Mutating a minibinder against a lipoate--protein ligase

The target is lipoate--protein ligase from Candidatus Woesearchaeota, possibly just one domain of it: MMLKSIYKPDGGKLVRIEVDLLDNSINQIKICGDFFLHPEDGLEMIEANLVGIRMMERDIRMSIKQTVETKRLTLFGITPKDIAKAVMMAR

The starting binder is: SEEEIEKLLEEFIQLLEEMSEEDFEELLKKYKGEDPEAYILVSVARQMKREIERKGGFEKEERLYMVRKFYDVFTRDPEQLEILINILKEYLQ

A model of the two together, with the target as the first chain:
Amino acid sequence: MMLKSIYKPDGGKLVRIEVDLLDNSINQIKICGDFFLHPEDGLEMIEANLVGIRMMERDIRMSIKQTVETKRLTLFGITPKDIAKAVMMAR
Amino acid sequence: SEEEIEKLLEEFIQLLEEMSEEDFEELLKKYKGEDPEAYILVSVARQMKREIERKGGFEKEERLYMVRKFYDVFTRDPEQLEILINILKEYLQ
């Protein structure tokens, strides 16, 4: 079952989430939005590293922060916290 | 302020209109391996220009839309926009 959300943070860009859960962990996730990110393919890395993460705000936020650090991503108009909130809103 | 950021964005969009793909390639080559922050900012500026071109270009109606669209990209760190503007202005001069 694919859960969906749309979230526009104050001072940020809109993010759209599609997420499928397995045993309260992320099985599949798609993150879209009109924010910018460098390198451009870094969003796929964030998505891949969220697979298997528990559907808990802190776990999701920390996974995204770790991906940003280890893959040296730069986000414009959105933060790991914004994305995590959008994912949690899909419940 | 909001008015100051909007004026910077109008200037930025004008500079994007003046920059060609070849100009971006030259500027990216200049910063690659030399200034990682400048390289990233110029890369994003090229992405933004490509998005503007996909949405119908630099017509007057589209400029207002672009200011509003890009406003929230920089509101949390407007200093990055100022740096980017200065990079493009220096190159085009």

All structures here, and all verdicts on whether binding rises, falls or holds, are computed rather than measured.

1. The parent, meaning the best binder so far, has no reliable placement on the target, so its Glu51 (helix 3) and Asp72 (helix 4) have no known partners. Does p.Glu51Trp/p.Asp72Asn hurt or help predicted binding? It hurts. The mutant is also unplaced, leaving no contacts to explain why.

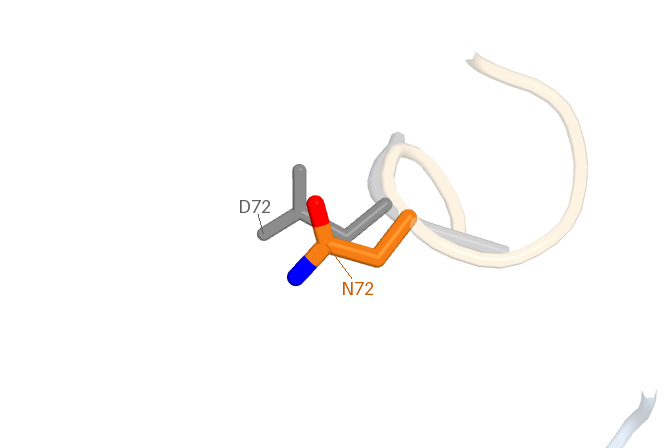
Overlay of p.Asp72Asn with no target residue nearby; close-ups show old side chains in gray, new ones in orange and target residues in blue. The close-ups each come from a single predicted structure, whose polar contacts are dashed; the text follows the consensus of the predictions, so the two can differ.

2. Binder Gln47, in helix 3, has no assignable contacts. After p.Gln47Ala, is the binder predicted to attach better? No, less well. Shortening the side chain brings no dependable pose.

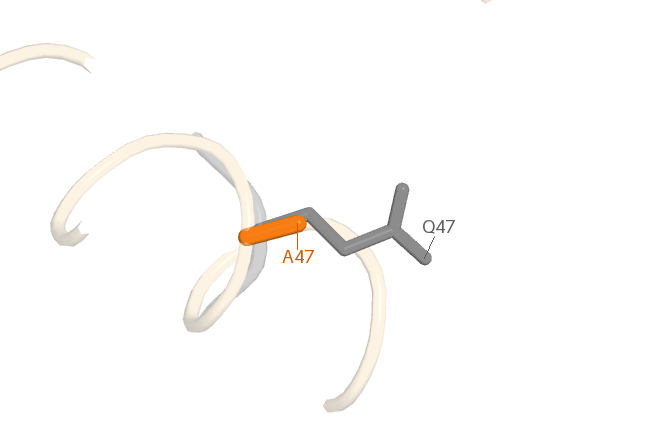
Overlay of p.Gln47Ala, with no target residue nearby.

3. Binder Val73, in helix 4, likewise lacks known partners. Does p.Val73Thr leave predicted binding intact? No, it impairs it. Threonine replaces a methyl with a hydroxyl, but the docking remains too uncertain to interpret.

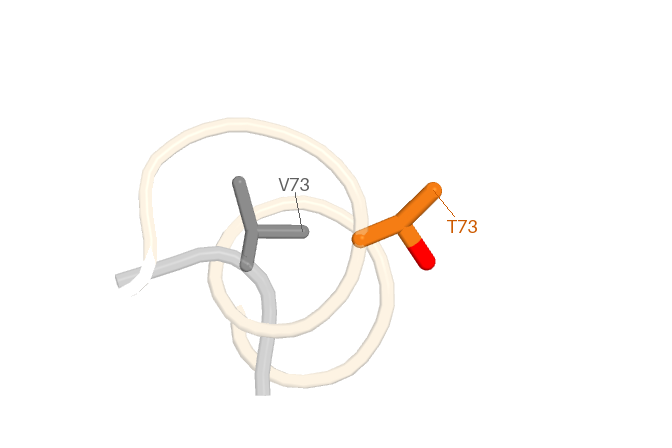
Overlay of p.Val73Thr, with no target residue nearby.

4. Does p.Gln47Leu, replacing that same unplaced glutamine with a hydrophobic residue, give the target a stronger predicted partner? No, a weaker one, again without a trustworthy pose.

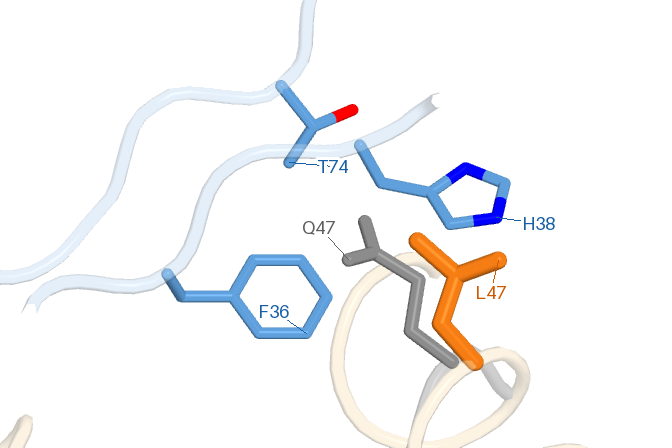
Overlay of p.Gln47Leu near target Phe36, His38 and Thr74.

5. Binder Leu41, in helix 3, has no established contacts. Would swapping the parent for p.Leu41Met be a predicted improvement? No, a setback. The more flexible methionine leaves the placement unresolved.

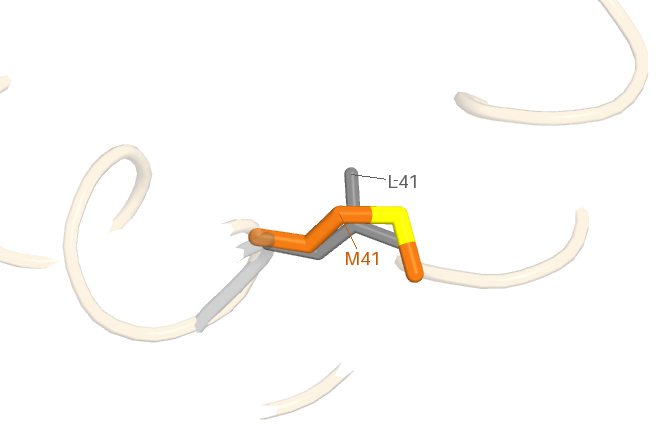
Overlay of p.Leu41Met, with no target residue nearby.

6. Neither binder Ser43 (helix 3) nor Asp72 has a known partner. Does p.Ser43Leu/p.Asp72Tyr hurt or help predicted binding? It hurts. The bulkier pair yields no reliable pose, and their effects cannot be separated.

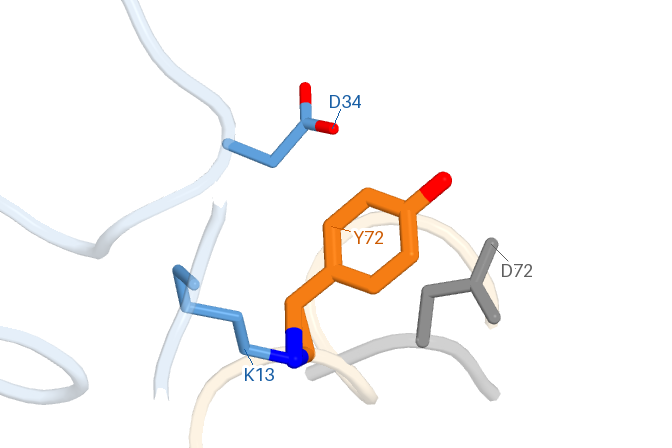
Overlay of p.Asp72Tyr near target Lys13 and Asp34.

7. Binder Tyr39 and Ile40, in helix 3, also have undetermined contacts. After p.Tyr39Lys/p.Ile40Leu, is attachment expected to be better? No, it is poorer. No credible complex emerges to offer a reason, and the starting binder remains the parent.

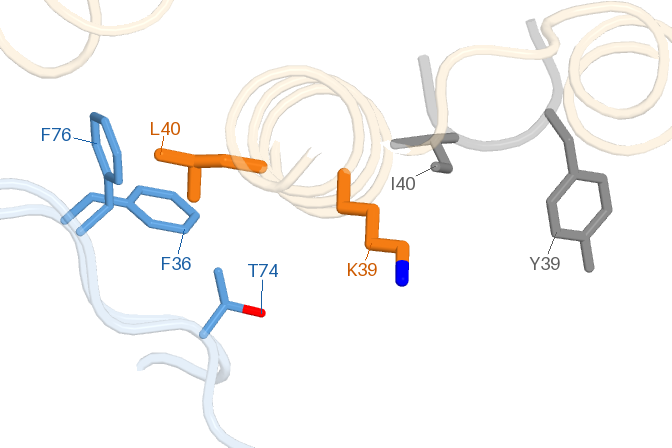
Overlay of p.Tyr39Lys/p.Ile40Leu near target Phe36, Thr74 and Phe76.

8. Binder Lys69 sits in helix 4, its partners unknown. Does p.Lys69Ser leave predicted binding intact? Yes, and it improves it, making this mutant the parent. The binder now docks convincingly, with Ser69 hydrogen-bonding to target Lys13 through both backbone and side chain. The old lysine may have crowded or repelled Lys13, whereas a small polar residue can accommodate it.

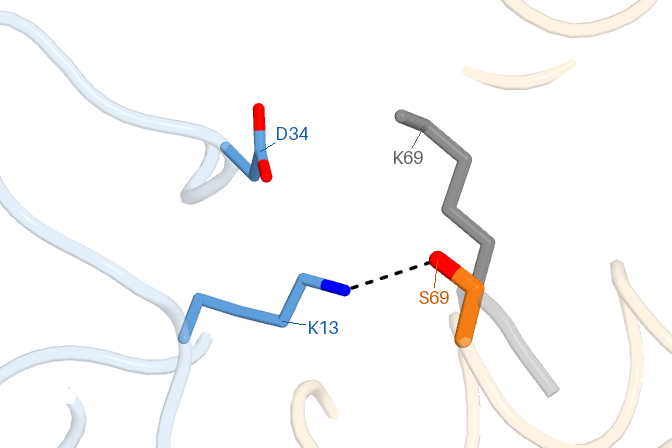
Close-up of p.Lys69Ser with target Lys13 and Asp34.

9. Binder Ser69 holds target Lys13, while Asp72 forms a salt bridge with target Lys8 and lies against Gly11, Gly12 and Lys13. Does p.Ser69Asp/p.Asp72His make a stronger predicted partner? No, a much weaker one, with no dependable pose. Histidine cannot replace the negative charge facing Lys8, which is a plausible cause, though Asp69 may contribute.

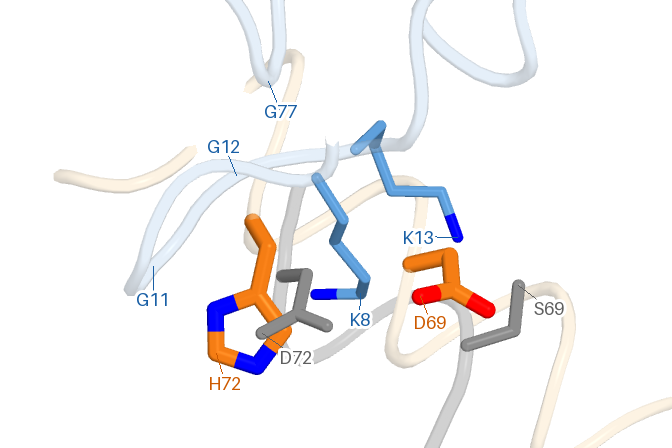
Overlay of p.Ser69Asp/p.Asp72His with target Lys8, Gly11, Gly12, Lys13 and Gly77.

10. Binder Val44 (helix 3) and Val73 both rest on target Phe36 and Phe76. Val73 also touches target Lys13 and shares a backbone hydrogen bond with Gly77. Would p.Val44Ile/p.Val73Ile be a predicted improvement? No, a large setback. The docking becomes uncertain, perhaps because at least one site has no room for an extra carbon.

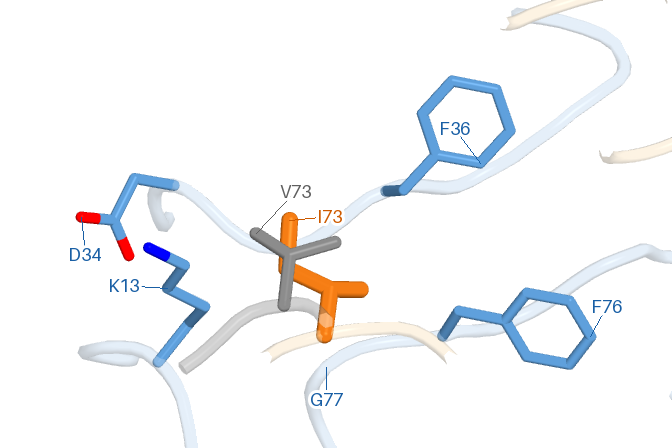
Close-up of p.Val73Ile with target Lys13, Asp34, Phe36, Phe76 and Gly77.

11. Binder Asp77, in the loop after helix 4, makes no lasting target contact. Does p.Asp77Lys hurt or help predicted binding? Neither, so the parent stays. Lysine finds no steady partner either, which probably explains why reversing the charge matters little.

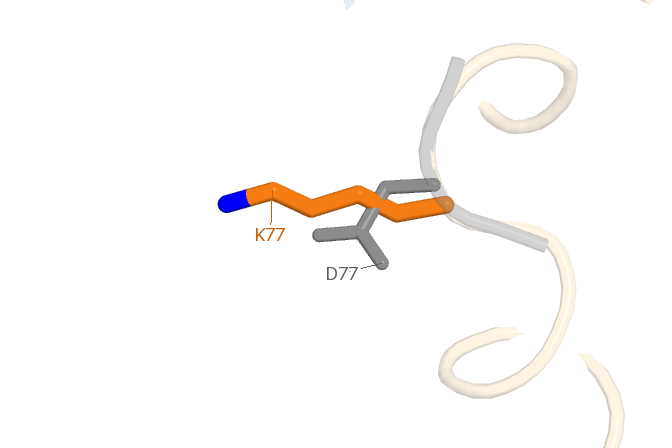
Close-up of p.Asp77Lys, with no target residue nearby.

12. In this parent, Gln47 leans on target Phe36 and Glu40 and hydrogen-bonds to the backbone of Leu37. After p.Gln47Ala, is the binder predicted to attach better? No, far less well, and its placement becomes unreliable. Alanine cannot make that hydrogen bond, which this particular parent may depend on.

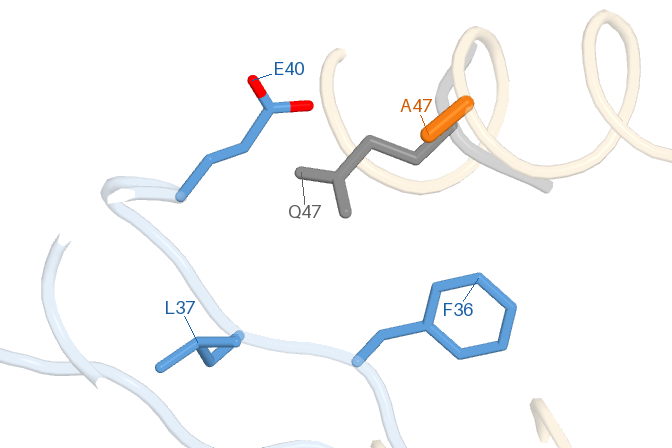
Overlay of p.Gln47Ala with target Phe36, Leu37 and Glu40.

13. Binder Glu51 only grazes target Phe36, and Asp77 has no steady partner. Does p.Glu51Arg/p.Asp77Lys leave predicted binding intact? Yes, and it improves it; both mutations enter the parent. Arg51 hydrogen-bonds to the backbones of target Asp34 and Phe35 and lies along Asp34 and Phe36, while Lys77 stays unengaged. Since p.Asp77Lys alone is neutral, arginine probably supplies the gain: it is long, donates hydrogen bonds and suits an acidic neighbor.

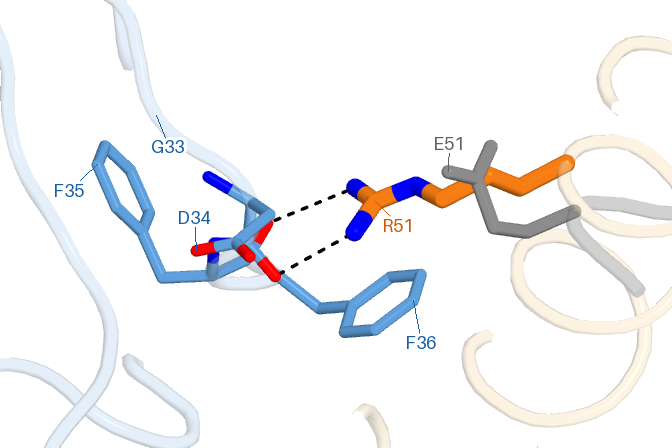
Close-up of p.Glu51Arg with target Gly33, Asp34, Phe35 and Phe36.

14. Binder Pro36, in helix 3, has no consistent target contact. Does p.Pro36Glu give the target a stronger predicted partner? No, a far weaker one that cannot be placed with assurance. The contacts do not explain this.

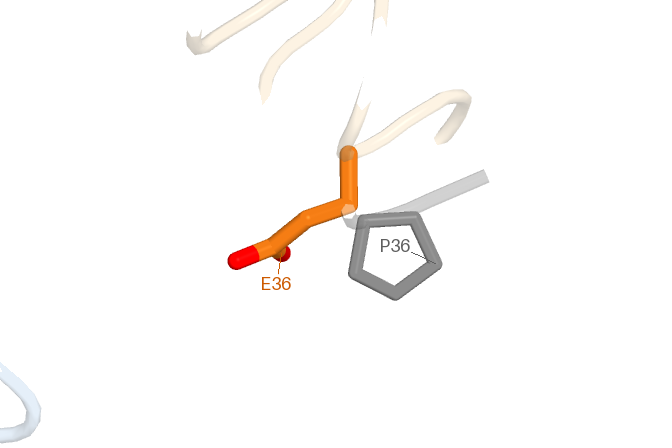
Close-up of p.Pro36Glu, with no target residue nearby.

15. Binder Gln47 still touches target Phe36 and Glu40 and bonds to the Leu37 backbone. Would swapping the present parent for its p.Gln47Ala mutant be a predicted improvement? Yes, and it becomes the parent. Ala47 keeps only the Phe36 contact, while binder Val73 regains its backbone hydrogen bond to target Gly77. With Arg51 now anchoring helix 3, glutamine may be dispensable, letting a smaller residue seat the binder better. That would explain why alanine fares worse in the earlier parents.

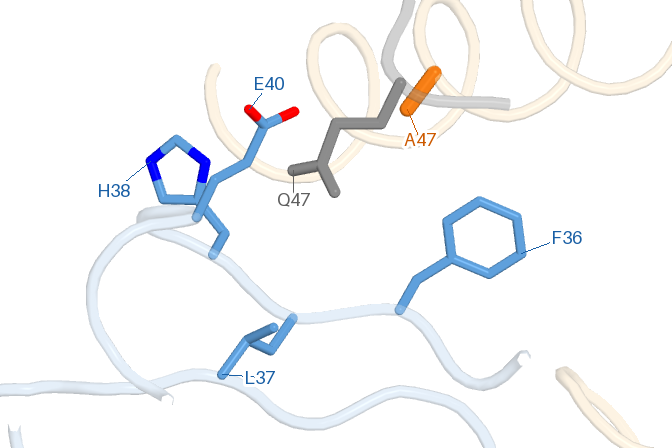
Close-up of p.Gln47Ala with target Phe36, Leu37, His38 and Glu40.

16. Neither binder Pro36 nor Lys60 (helix 4) steadily touches the target. Does p.Pro36Glu/p.Lys60Pro hurt or help predicted binding? It helps, and both are kept. Neither new residue engages the target, so any explanation is indirect, perhaps involving the binder's own fold. Pro60 cannot take sole credit, because the parent has also gained Ala47 since Glu36 was tried alone.

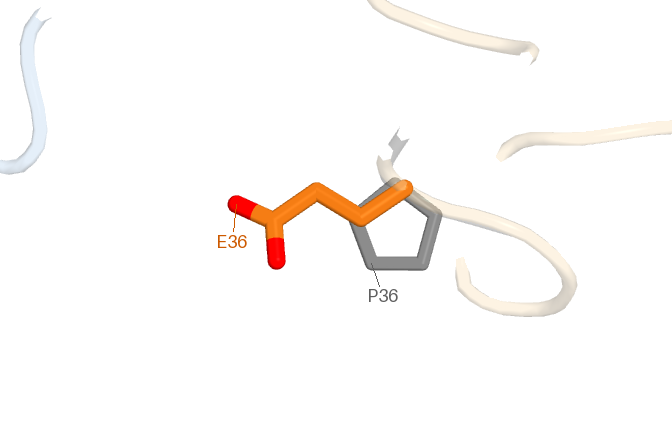
Close-up of p.Pro36Glu, with no target residue nearby.

17. Binder Val73 nestles against target Lys13, Phe36 and Phe76 and bonds to the Gly77 backbone; Thr75, also in helix 4, touches target Gly11. After p.Val73Thr/p.Thr75Glu, is attachment expected to be better? No, much poorer. Thr73 retains only Phe76 and the Gly77 bond, and Glu75 merely brushes Gly11. Binder Asp72 loses its contact with Gly11, and binder Arg76 its hydrogen bond to that backbone. Loosening both the aromatic patch and the glycine loop probably accounts for the drop.

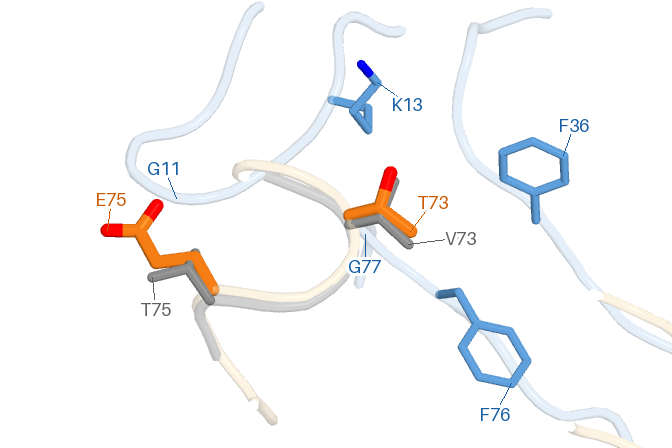
Close-up of p.Val73Thr/p.Thr75Glu with target Gly11, Lys13, Phe36, Phe76 and Gly77.

18. Binder Gln80, in helix 5, shares target Phe76 with Val73. Does p.Val73Thr/p.Gln80Asp leave predicted binding intact? No, it impairs it severely, and no reliable pose remains. A hydroxyl and a short, charged side chain are probably poor company for an aromatic ring.

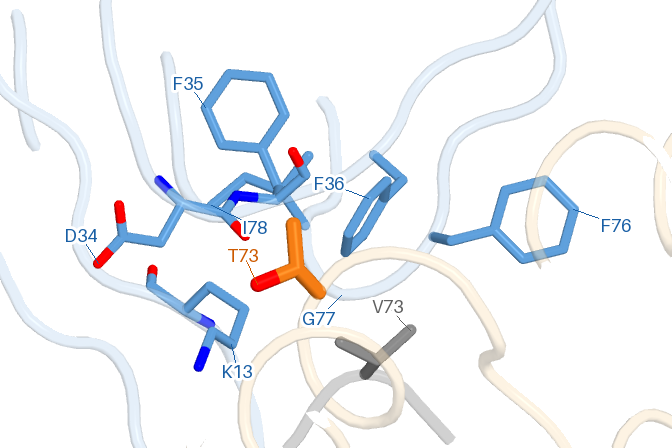
Overlay of p.Val73Thr with target Lys13, Asp34, Phe35, Phe36, Phe76, Gly77 and Ile78.

19. Does p.Val73Thr alone, at the valine touching target Lys13, Phe36, Phe76 and Gly77, make a stronger predicted partner? No, a weaker one. Thr73 keeps Phe76 and the Gly77 bond but loses Lys13 and Phe36. Threonine resembles valine in shape, so polarity is the likely problem. The drop is smaller than in mutants 17 and 18, suggesting that Glu75 and Asp80 each add a cost.

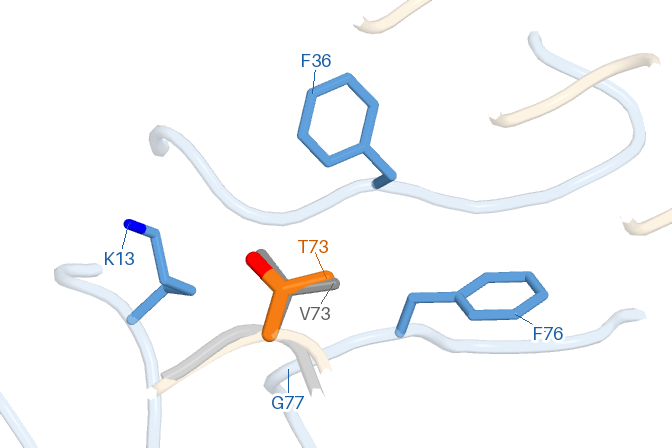
Close-up of p.Val73Thr with target Lys13, Phe36, Phe76 and Gly77.

The best design is mutant 16, which carries p.Pro36Glu/p.Gln47Ala/p.Glu51Arg/p.Lys60Pro/p.Lys69Ser/p.Asp77Lys. It has a confidently modelled interface and is predicted to bind far better than the starting binder.

Its sequence is: SEEEIEKLLEEFIQLLEEMSEEDFEELLKKYKGEDEEAYILVSVARAMKRRIERKGGFEPEERLYMVRSFYDVFTRKPEQLEILINILKEYLQ

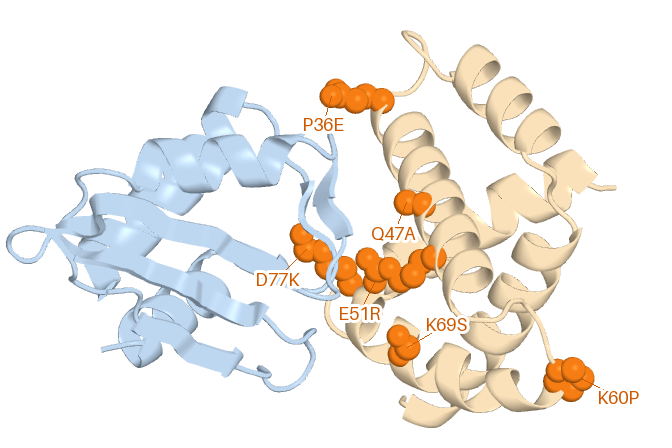
The final complex, with the target in pale blue, the binder in pale orange and side chains that differ from the start as orange spheres.

The predictions favor a snug, mostly nonpolar cover for target Phe36 and Phe76. Binder Val44 and Val73 touch both rings; Ala47, Met48 and Phe70 meet Phe36; and Ile40, Leu41 and Gln80 meet Phe76. Binder Tyr39 and Ile40 extend the cover to target His38.

Around this core, they favor matched polar groups: a small hydrogen-bonding residue at binder position 69 for target Lys13, an acid at 72 for target Lys8, and arginine at 51 for the target's Asp34 and Phe35 backbone. Binder Thr75 and Arg76 hold the target's Gly11 loop, with Arg76 also forming a salt bridge to target Asp82.

They disfavor a polar residue at binder position 73 and, less certainly because these were paired mutations, enlarging both core valines, removing the acid at 72 or adding acids at 75 or 80. Alanine at 47 is favored only once Arg51 is present, and Glu36 only alongside Ala47 and Pro60, so a mutation's predicted value depends on the parent that receives it.